Q: Which surface does this minibinder cover on its target, a Rhodovulum uracil DNA glycosylase superfamily protein?

Target: MTTALSDAPRVIPRIAPYHSGPYRLGAILQDPGTIHGSGCNAQKTGEIGVLNGDPTANLCRQALEANGIPLSAYLPMNAIPWYDAPASRPARLLKQGAAHNRRLILEAGVDLVLLLGRQAWTSARYLDLPDRIEIRRLPHPGRLGLVNYRENGTILGASEARKRLIAGFALR

Starting binder: MKTPEEEFDELFDSLDDMSNSQAKKEGREFKKKNPDFKFDKKAALASAKEMLAKGDSDNFDPESKELLKKMDKFLNALE

This is the structural model for those sequences.
Amino acid sequence: MTTALSDAPRVIPRIAPYHSGPYRLGAILQDPGTIHGSGCNAQKTGEIGVLNGDPTANLCRQALEANGIPLSAYLPMNAIPWYDAPASRPARLLKQGAAHNRRLILEAGVDLVLLLGRQAWTSARYLDLPDRIEIRRLPHPGRLGLVNYRENGTILGASEARKRLIAGFALR
Amino acid sequence: MKTPEEEFDELFDSLDDMSNSQAKKEGREFKKKNPDFKFDKKAALASAKEMLAKGDSDNFDPESKELLKKMDKFLNALE
């Protein structure tokens, strides 16, 4: 086997260079993917960014465009920042991801953080962000996330979920 | 410890990675664990069909039809 598991480095995809700052908002999704490839396209490119070509990235790009937000102003993140997170998502792992993302958020100087989908919403209890930073809970931008999006237990419908998501990117 | 709603959303989000038989199995197992869980299958399938019918180049591909089959297998197993 390789080095001891407690010492193995975690692999975190790079933020794509077109998300260069100065940042105005950040978004937290789920994770960069597994060997099964179910998340954003970061597993294949080694980068997270809205030009990765997958439907999740494409809708985030559309939301930025609809709100007049340049790509440089957007900070993409995942609730579990590194590859190959266990499916169970124990609280300790979510806390570690939140600590990592908290540092990014504070260093970036954003005043708005979007939580995209229920796994990202769960991370909110560990982020411990200053009150000046607004947090918005929004649908996950993937097709299954839009279809599955519920308010008060009621399926909203993908068209309405998409509208909620796009409107949620507004800087004010 | 995950709530049934958290577990459901994780399974639903994972349907892309499943075969039709895996989706059916996961639906049966979720129902067995969570017999009182309610989910509006008709509303979800209608929403998915609407999204596919509107198909812009960003959201349409041949795999989208297979995704509907996986959703159908998973959701039918919950009933």
């Amino acid at each position: 086997m390789t080095t001891a598991l407690s010492d193995a480095p975690r692999v975190i995809p790079r933020i794509a260079p077109y998300h260069s700052g100065p940042y105005r908002l950040g978004a937290i999704l789920q994770d960069p993917g597994t060997i099964h490839g179910s998340g954003c396209n970061a597993q294949k490119t080694g980068e997270i960014g809205v030009l990765n070509g997958d439907p999740t990235a494409n809708l985030c790009r559309q939301a930025l465009e609809a709100n007049g937000i340049p790509l440089s102003a957007y900070l993409p993140m995942n609730a579990i920042p590194w590859y190959d997170a266990p499916a169970s998502r124990p609280a300790r792992l979510l806390k570690q991801g939140a600590a990592h993302n908290r540092r990014l958020i504070l260093e970036a100087g954003v005043d708005l953080v979007l939580l995209l989908g229920r796994q990202a919403w769960t991370s909110a209890r560990y982020l411990d962000l200053p009150d000046r930073i607004e947090i918005r809970r929004l649908p996950h931008p993937g097709r299954l996330g839009l279809v599955n999006y519920r308010e008060n237990g009621t399926i909203l419908g993908a068209s309405e979920a998409r509208k909620r998501l796009i409107a949620g990117f507004a800087l004010r | 410890m995950k709530t049934p709603e958290e577990e459901f959303d994780e399974l639903f989000d994972s349907l892309d990675d499943m075969s039709n038989s895996q989706a059916k199995k996961e639906g049966r197992e979720f129902k067995k664990k969570n017999p009182d869980f309610k989910f509006d299958k008709k509303a979800a399938l209608a929403s998915a069909k609407e999204m596919l019918a509107k198909g812009d180049s960003d959201n349409f591909d041949p795999e989208s039809k297979e995704l509907l089959k996986k959703m159908d297998k998973f959701l039918n197993a919950l009933e």

A: It covers an arginine-rich patch, including target R118, R125, R143 and R150, around nonpolar L144 and V147 and polar N148. Binder helices 1, 3 and 4 supply most contacts. All structures and binding effects here are computed, not measured, and may be mistaken.

Q: True or false: the first candidate, A44R+D58E, strengthens predicted binding.

A: True, it improves. Binder A44 only grazes target V147 and I155; arginine rests against both and hydrogen-bonds to N148, despite the like charge of nearby R150. Binder E58 keeps the aspartate's hydrogen bond to target Q62. Either mutation could be responsible, and both enter the running best.

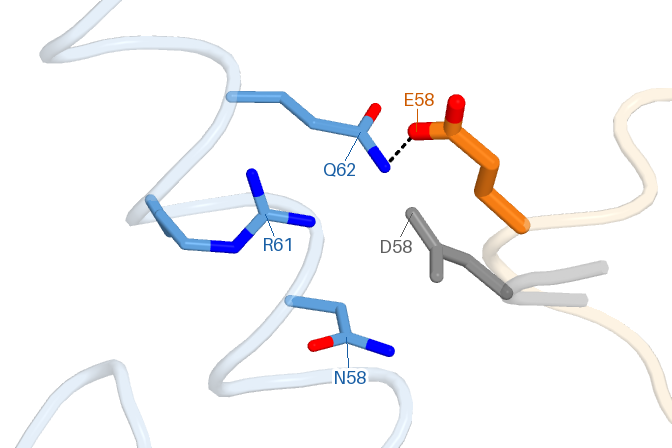
D58E beside target N58, R61 and Q62, with the old side chain gray, the new one orange and target residues blue. These views use one predicted model apiece and draw its polar contacts as dashes; only those that persist from model to model count as bonds in the text.

Q: Describe how F12M+A43R is expected to bind compared with the running best.

A: Far more weakly, with no reliable placement. Binder F12 lies against target L144, V147 and N148, and A43 against I155. Flexible methionine may replace the ring poorly, or arginine may crowd its spot.

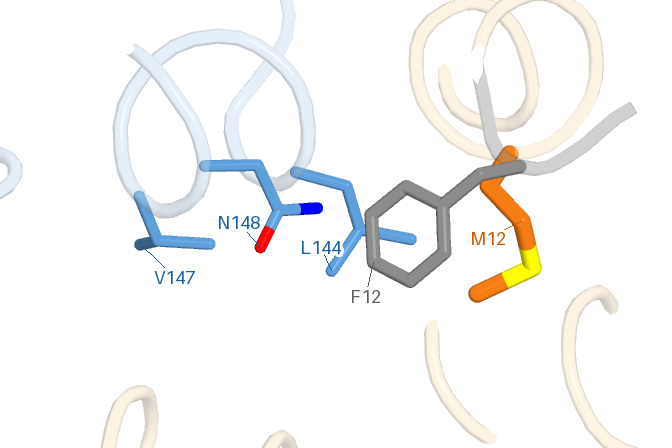
F12M with target L144, V147 and N148.

Q: What happens to predicted affinity with D9W+D13N?

A: It falls sharply, and the binding arrangement becomes uncertain. Binder D9 forms salt bridges with target R118 and R150 and a hydrogen bond to N148, while D13 makes only glancing contact. Both mutations remove negative charge facing a positive surface.

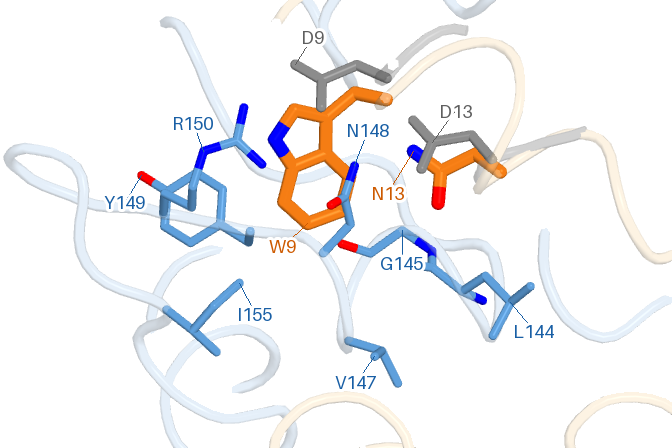
D9W+D13N laid onto the earlier pose, near target L144, N148 and R150.

Q: Does E10K+K54E leave the target more firmly bound in the model?

A: No, less firmly. Binder E10 sits against target Q119, whereas lysine hydrogen-bonds to the A87 backbone. Binder E54 gains a hydrogen bond to target S159, which lysine only brushes. Positive charge at binder position 10, near the target's arginines, may outweigh that gain.

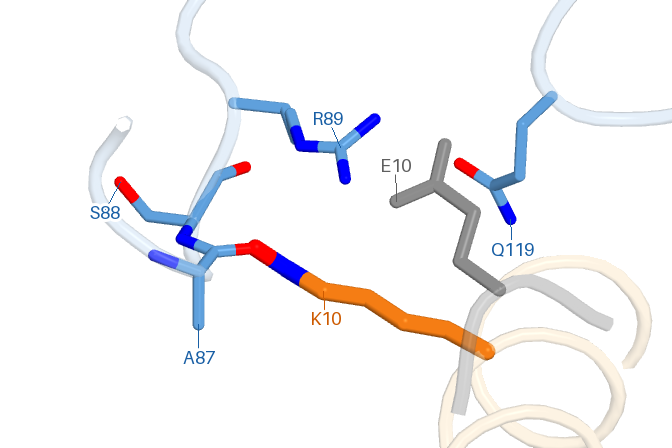
E10K with target A87, S88, R89 and Q119.

Q: True or false: F8Y+E50I improves computed binding.

A: False; it gets much weaker, with no dependable pose. Binder E50 hydrogen-bonds to target S159 and the A158 backbone, which an isoleucine side chain cannot do. Binder F8 scarcely reaches target N148, but its added hydroxyl could also matter.

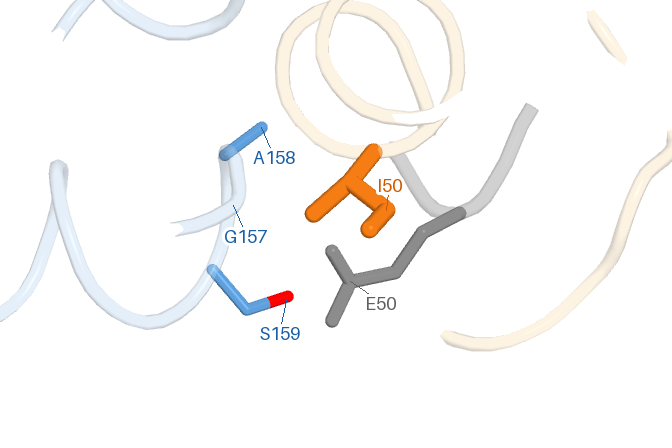
E50I laid onto the earlier pose, beside target G157, A158 and S159.

Q: How does R44W+E58Q compare in the predictions?

A: It binds more weakly. Binder W44 keeps the hydrogen bond to target N148 and leans on R150 and I155, but leaves V147. Binder Q58 loses the glutamate's hydrogen bonds to target N58 and Q62. Either loss could contribute.

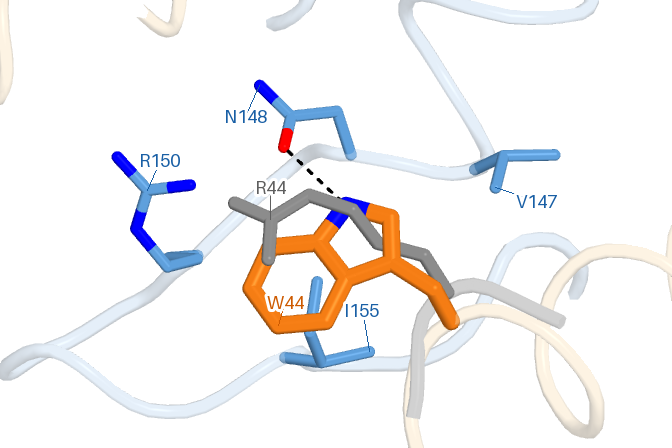
R44W with target V147, N148, R150 and I155.

Q: What does D13E+A48G do to modelled affinity?

A: Affinity rises. Where binder D13 hardly meets the target, the longer glutamate reaches G145 and hydrogen-bonds to N148 and the R118 backbone. Binder G48 gives up most of alanine's contact with target V147. The extra reach is a plausible explanation, and both mutations carry forward.

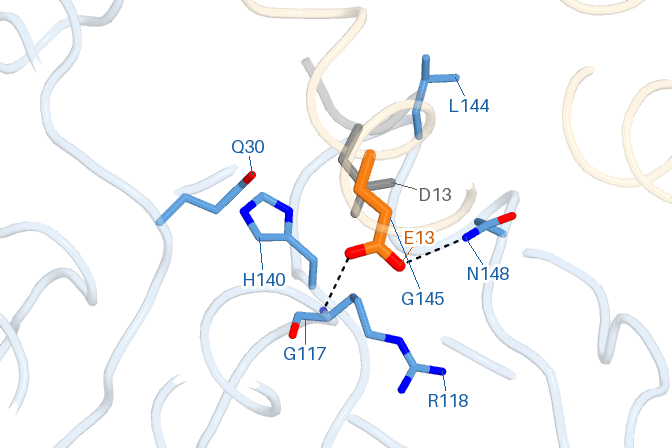
D13E with target R118, G145 and N148.

Q: Is the target predicted to be held more firmly with A43G+L67V?

A: No, far less firmly, and no convincing complex emerges. Binder A43 touches target I155, and L67 nestles against R143 and L144. Both side chains shrink, and glycine may also loosen helix 3.

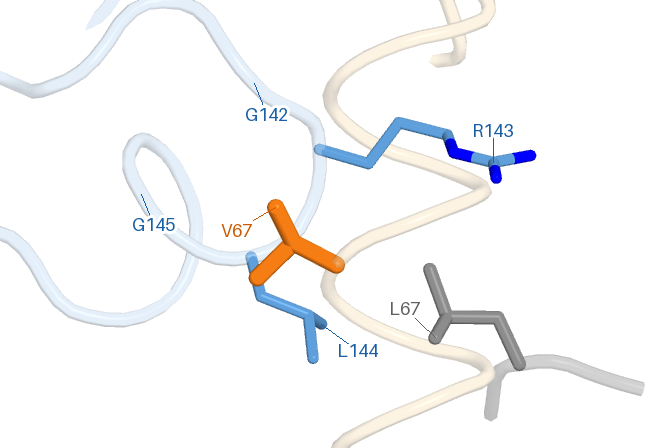
L67V laid onto the earlier pose, near target R143 and L144.

Q: True or false: D9F+M51L strengthens predicted binding.

A: False; it weakens greatly, leaving the pose unresolved. Phenylalanine cannot form binder D9's salt bridges. Binder M51 lies against target R143, V147 and A158, and leucine preserves its nonpolar character, so D9F seems the likelier cause.

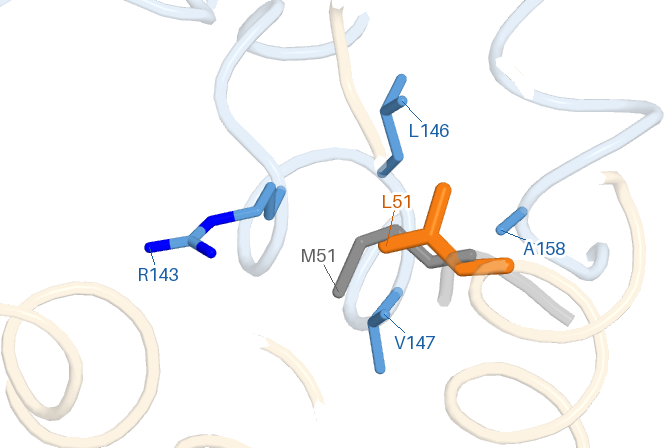
M51L with target R143, L146, V147 and A158.

Q: Describe the expected binding of E6W+S47Y.

A: It is much weaker, and the binder shifts. Binder W6 contacts target R118, W121 and T122 but loses the glutamate's salt bridges to R118 and R125. Binder Y47 still touches target V147 but lacks serine's hydrogen bonds to the V147 and A158 backbone. The rings may be too bulky here.

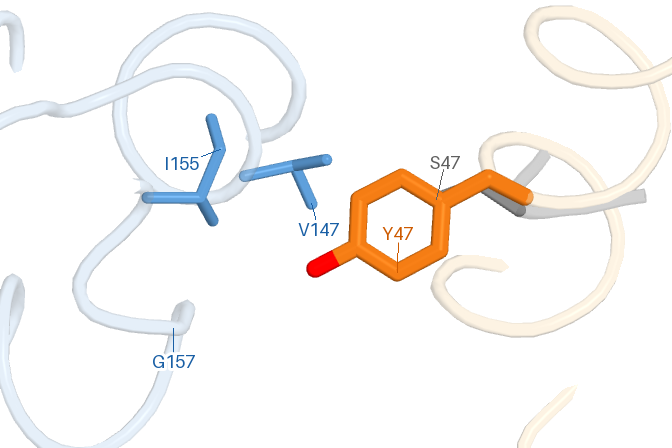
S47Y near target V147, I155 and G157, with the old binder laid onto the new pose.

Q: What happens to computed affinity with D16E+M51L?

A: It rises, and both mutations join the running best. Binder E16 keeps the aspartate's salt bridge to target R143 and adds a hydrogen bond to its backbone. Binder L51 meets the same partners as methionine. Leucine being acceptable here further implicates D9F in the earlier pairing.

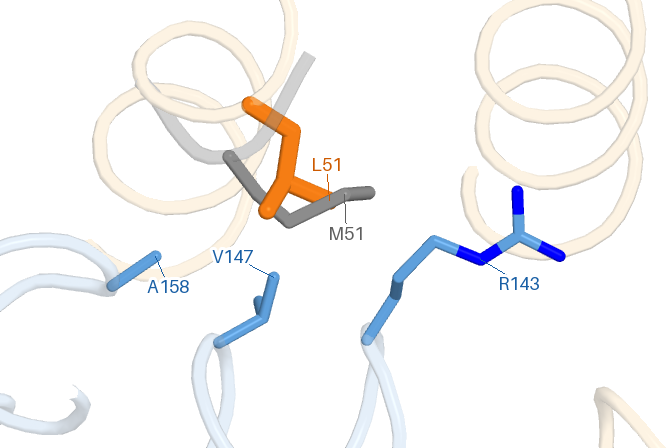
M51L with target R143, V147 and A158.

Q: Does K2L+L15A give a firmer predicted hold?

A: No, a much looser one. Binder L2 settles against target T122, which lysine only skims. Binder L15 covers target L144, but alanine falls nearly out of reach, possibly leaving that nonpolar spot exposed.

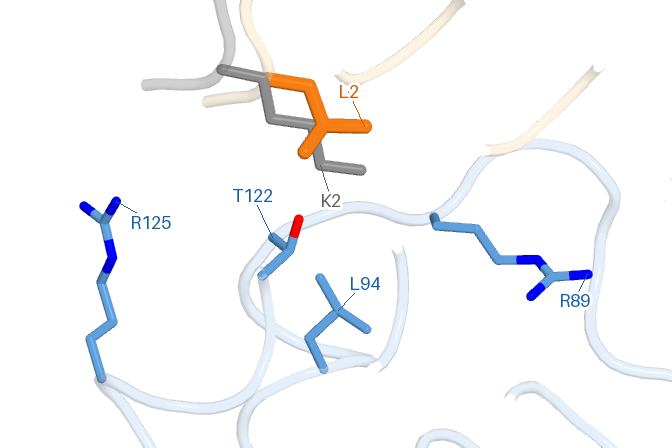
K2L with target R89, L94, T122 and R125.

Q: True or false: E10M+L15A improves modelled binding.

A: False; it gets far weaker. Binder M10 stays against target R118 and Q119 but loses the glutamate's hydrogen bond to T122. Binder A15 again hardly reaches target L144. The repeated drop points toward L15A, without isolating it.

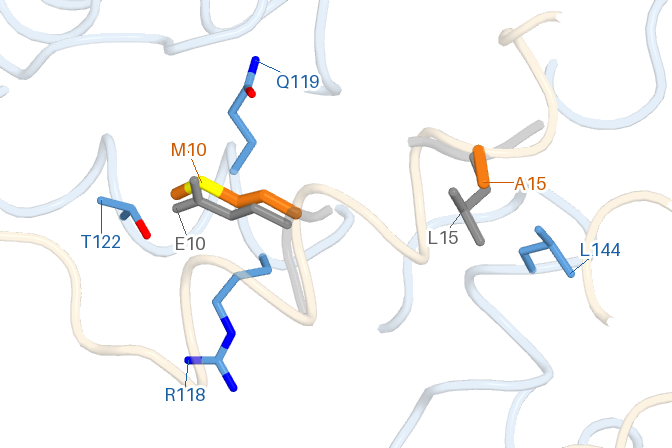
E10M+L15A with target R118, Q119, T122 and L144.

Q: How is E6D+D9Y expected to bind?

A: Far more weakly than the running best. Binder D6 forms a salt bridge with target R118 instead of R125. Binder Y9 hydrogen-bonds to target R150, but the aspartate's salt bridges and its hydrogen bond to N148 disappear. Added surface apparently cannot make up for these losses.

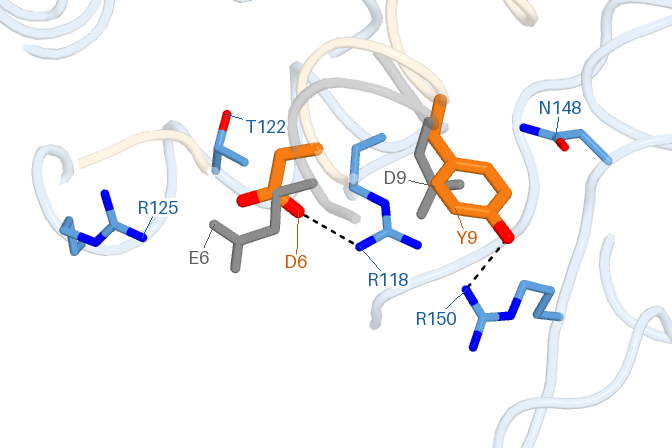
E6D+D9Y with target R118, R125, N148 and R150.

Q: What does S64V+L67T do to predicted affinity?

A: It holds about steady, so the running best stays. Binder V64 swaps serine's hydrogen bond to target R143 for a nonpolar contact, and T67 touches R143 and L144 as leucine does. This part of helix 4 seems tolerant, hinting that A43G mattered more than L67V earlier.

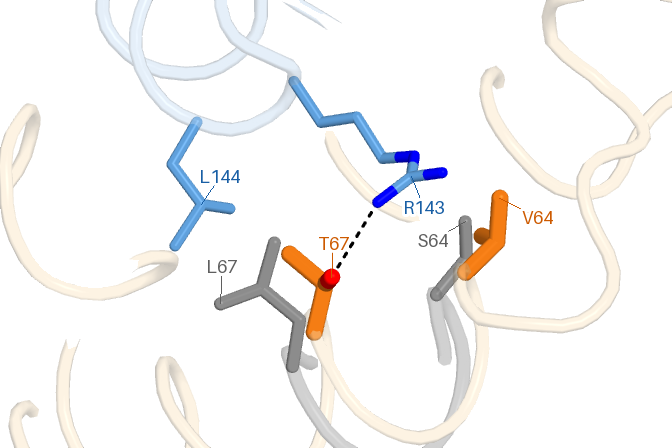
S64V+L67T with target R143 and L144.

Q: Is the target bound more firmly in the model with E5Q+D9E?

A: No, much less firmly. Binder Q5 loses the glutamate's salt bridge to target R150. Binder E9 keeps the salt bridges to target R118 and R150 but drops the hydrogen bond to N148. Either the charge at 5 or aspartate's exact length at 9 could matter.

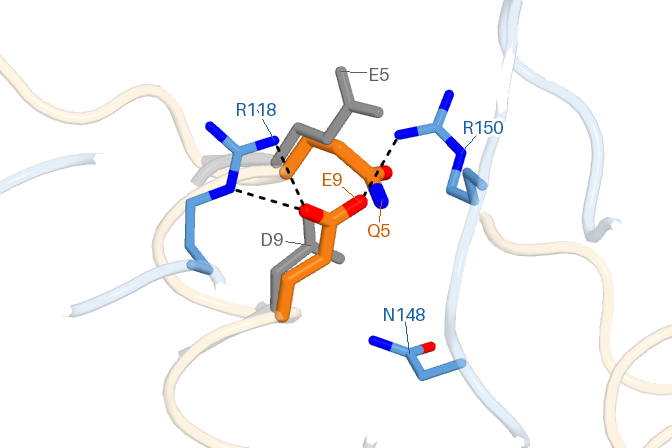
E5Q+D9E with target R118, N148 and R150.

Q: True or false: D9H+E63Q strengthens predicted binding.

A: False; it gets far weaker. Binder H9 hydrogen-bonds to target R150 but loses the aspartate's links to R118 and N148. Binder position 63 remains marginal to target R143 either way, so D9H is the stronger suspect.

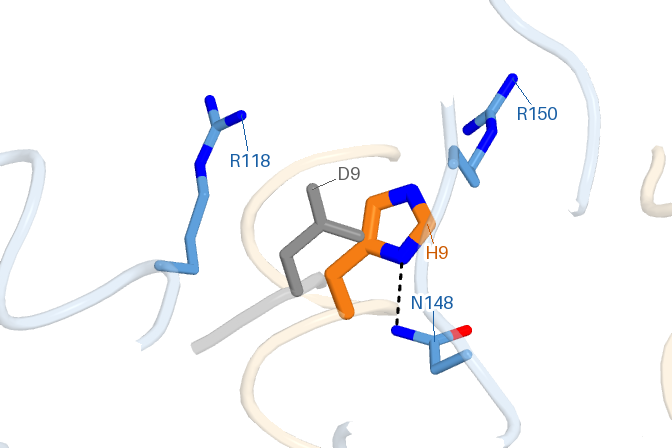
D9H with target R118, N148 and R150.

Q: Which design comes out best overall?

A: The one carrying D13E+D16E+A44R+A48G+M51L+D58E. It is predicted to bind far better than the start, with a confidently modelled interface.

Final binder: MKTPEEEFDELFESLEDMSNSQAKKEGREFKKKNPDFKFDKKARLASGKELLAKGDSENFDPESKELLKKMDKFLNALE

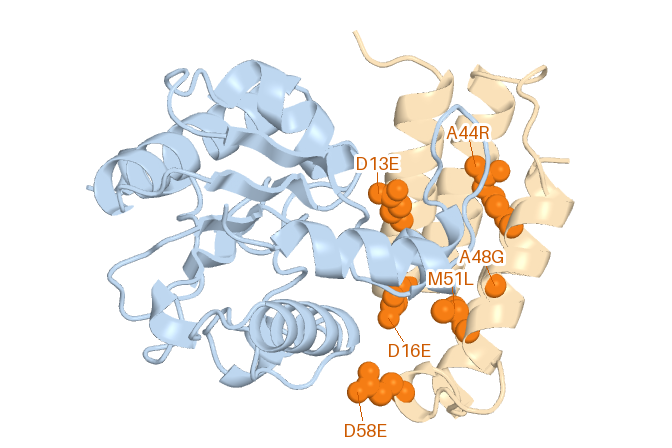
The final complex, with the target pale blue, the binder pale orange and side chains that differ from the start as orange spheres.

Q: What does this target want from a binder?

A: The predictions favor an acidic helix 1 facing the target's arginines. Binder D9, linking target R118, R150 and N148, looks central: every candidate replacing it fares far worse, though always with a second mutation. Glutamates at binder 5, 6 and 10 flank it, and those at 13 and 16 reach the target's backbone.

They also favor large nonpolar side chains at binder 12, 15 and 51, covering target L144 and V147. Helix 3 appears to suit small A43 and S47, with R44 and E50 supplying hydrogen bonds, as E58 does from a loop. Binder positions 64 and 67 look more forgiving. The changes to avoid are removing helix 1's interface charges, trimming L15, and putting bulky side chains at binder 9, 43 or 47.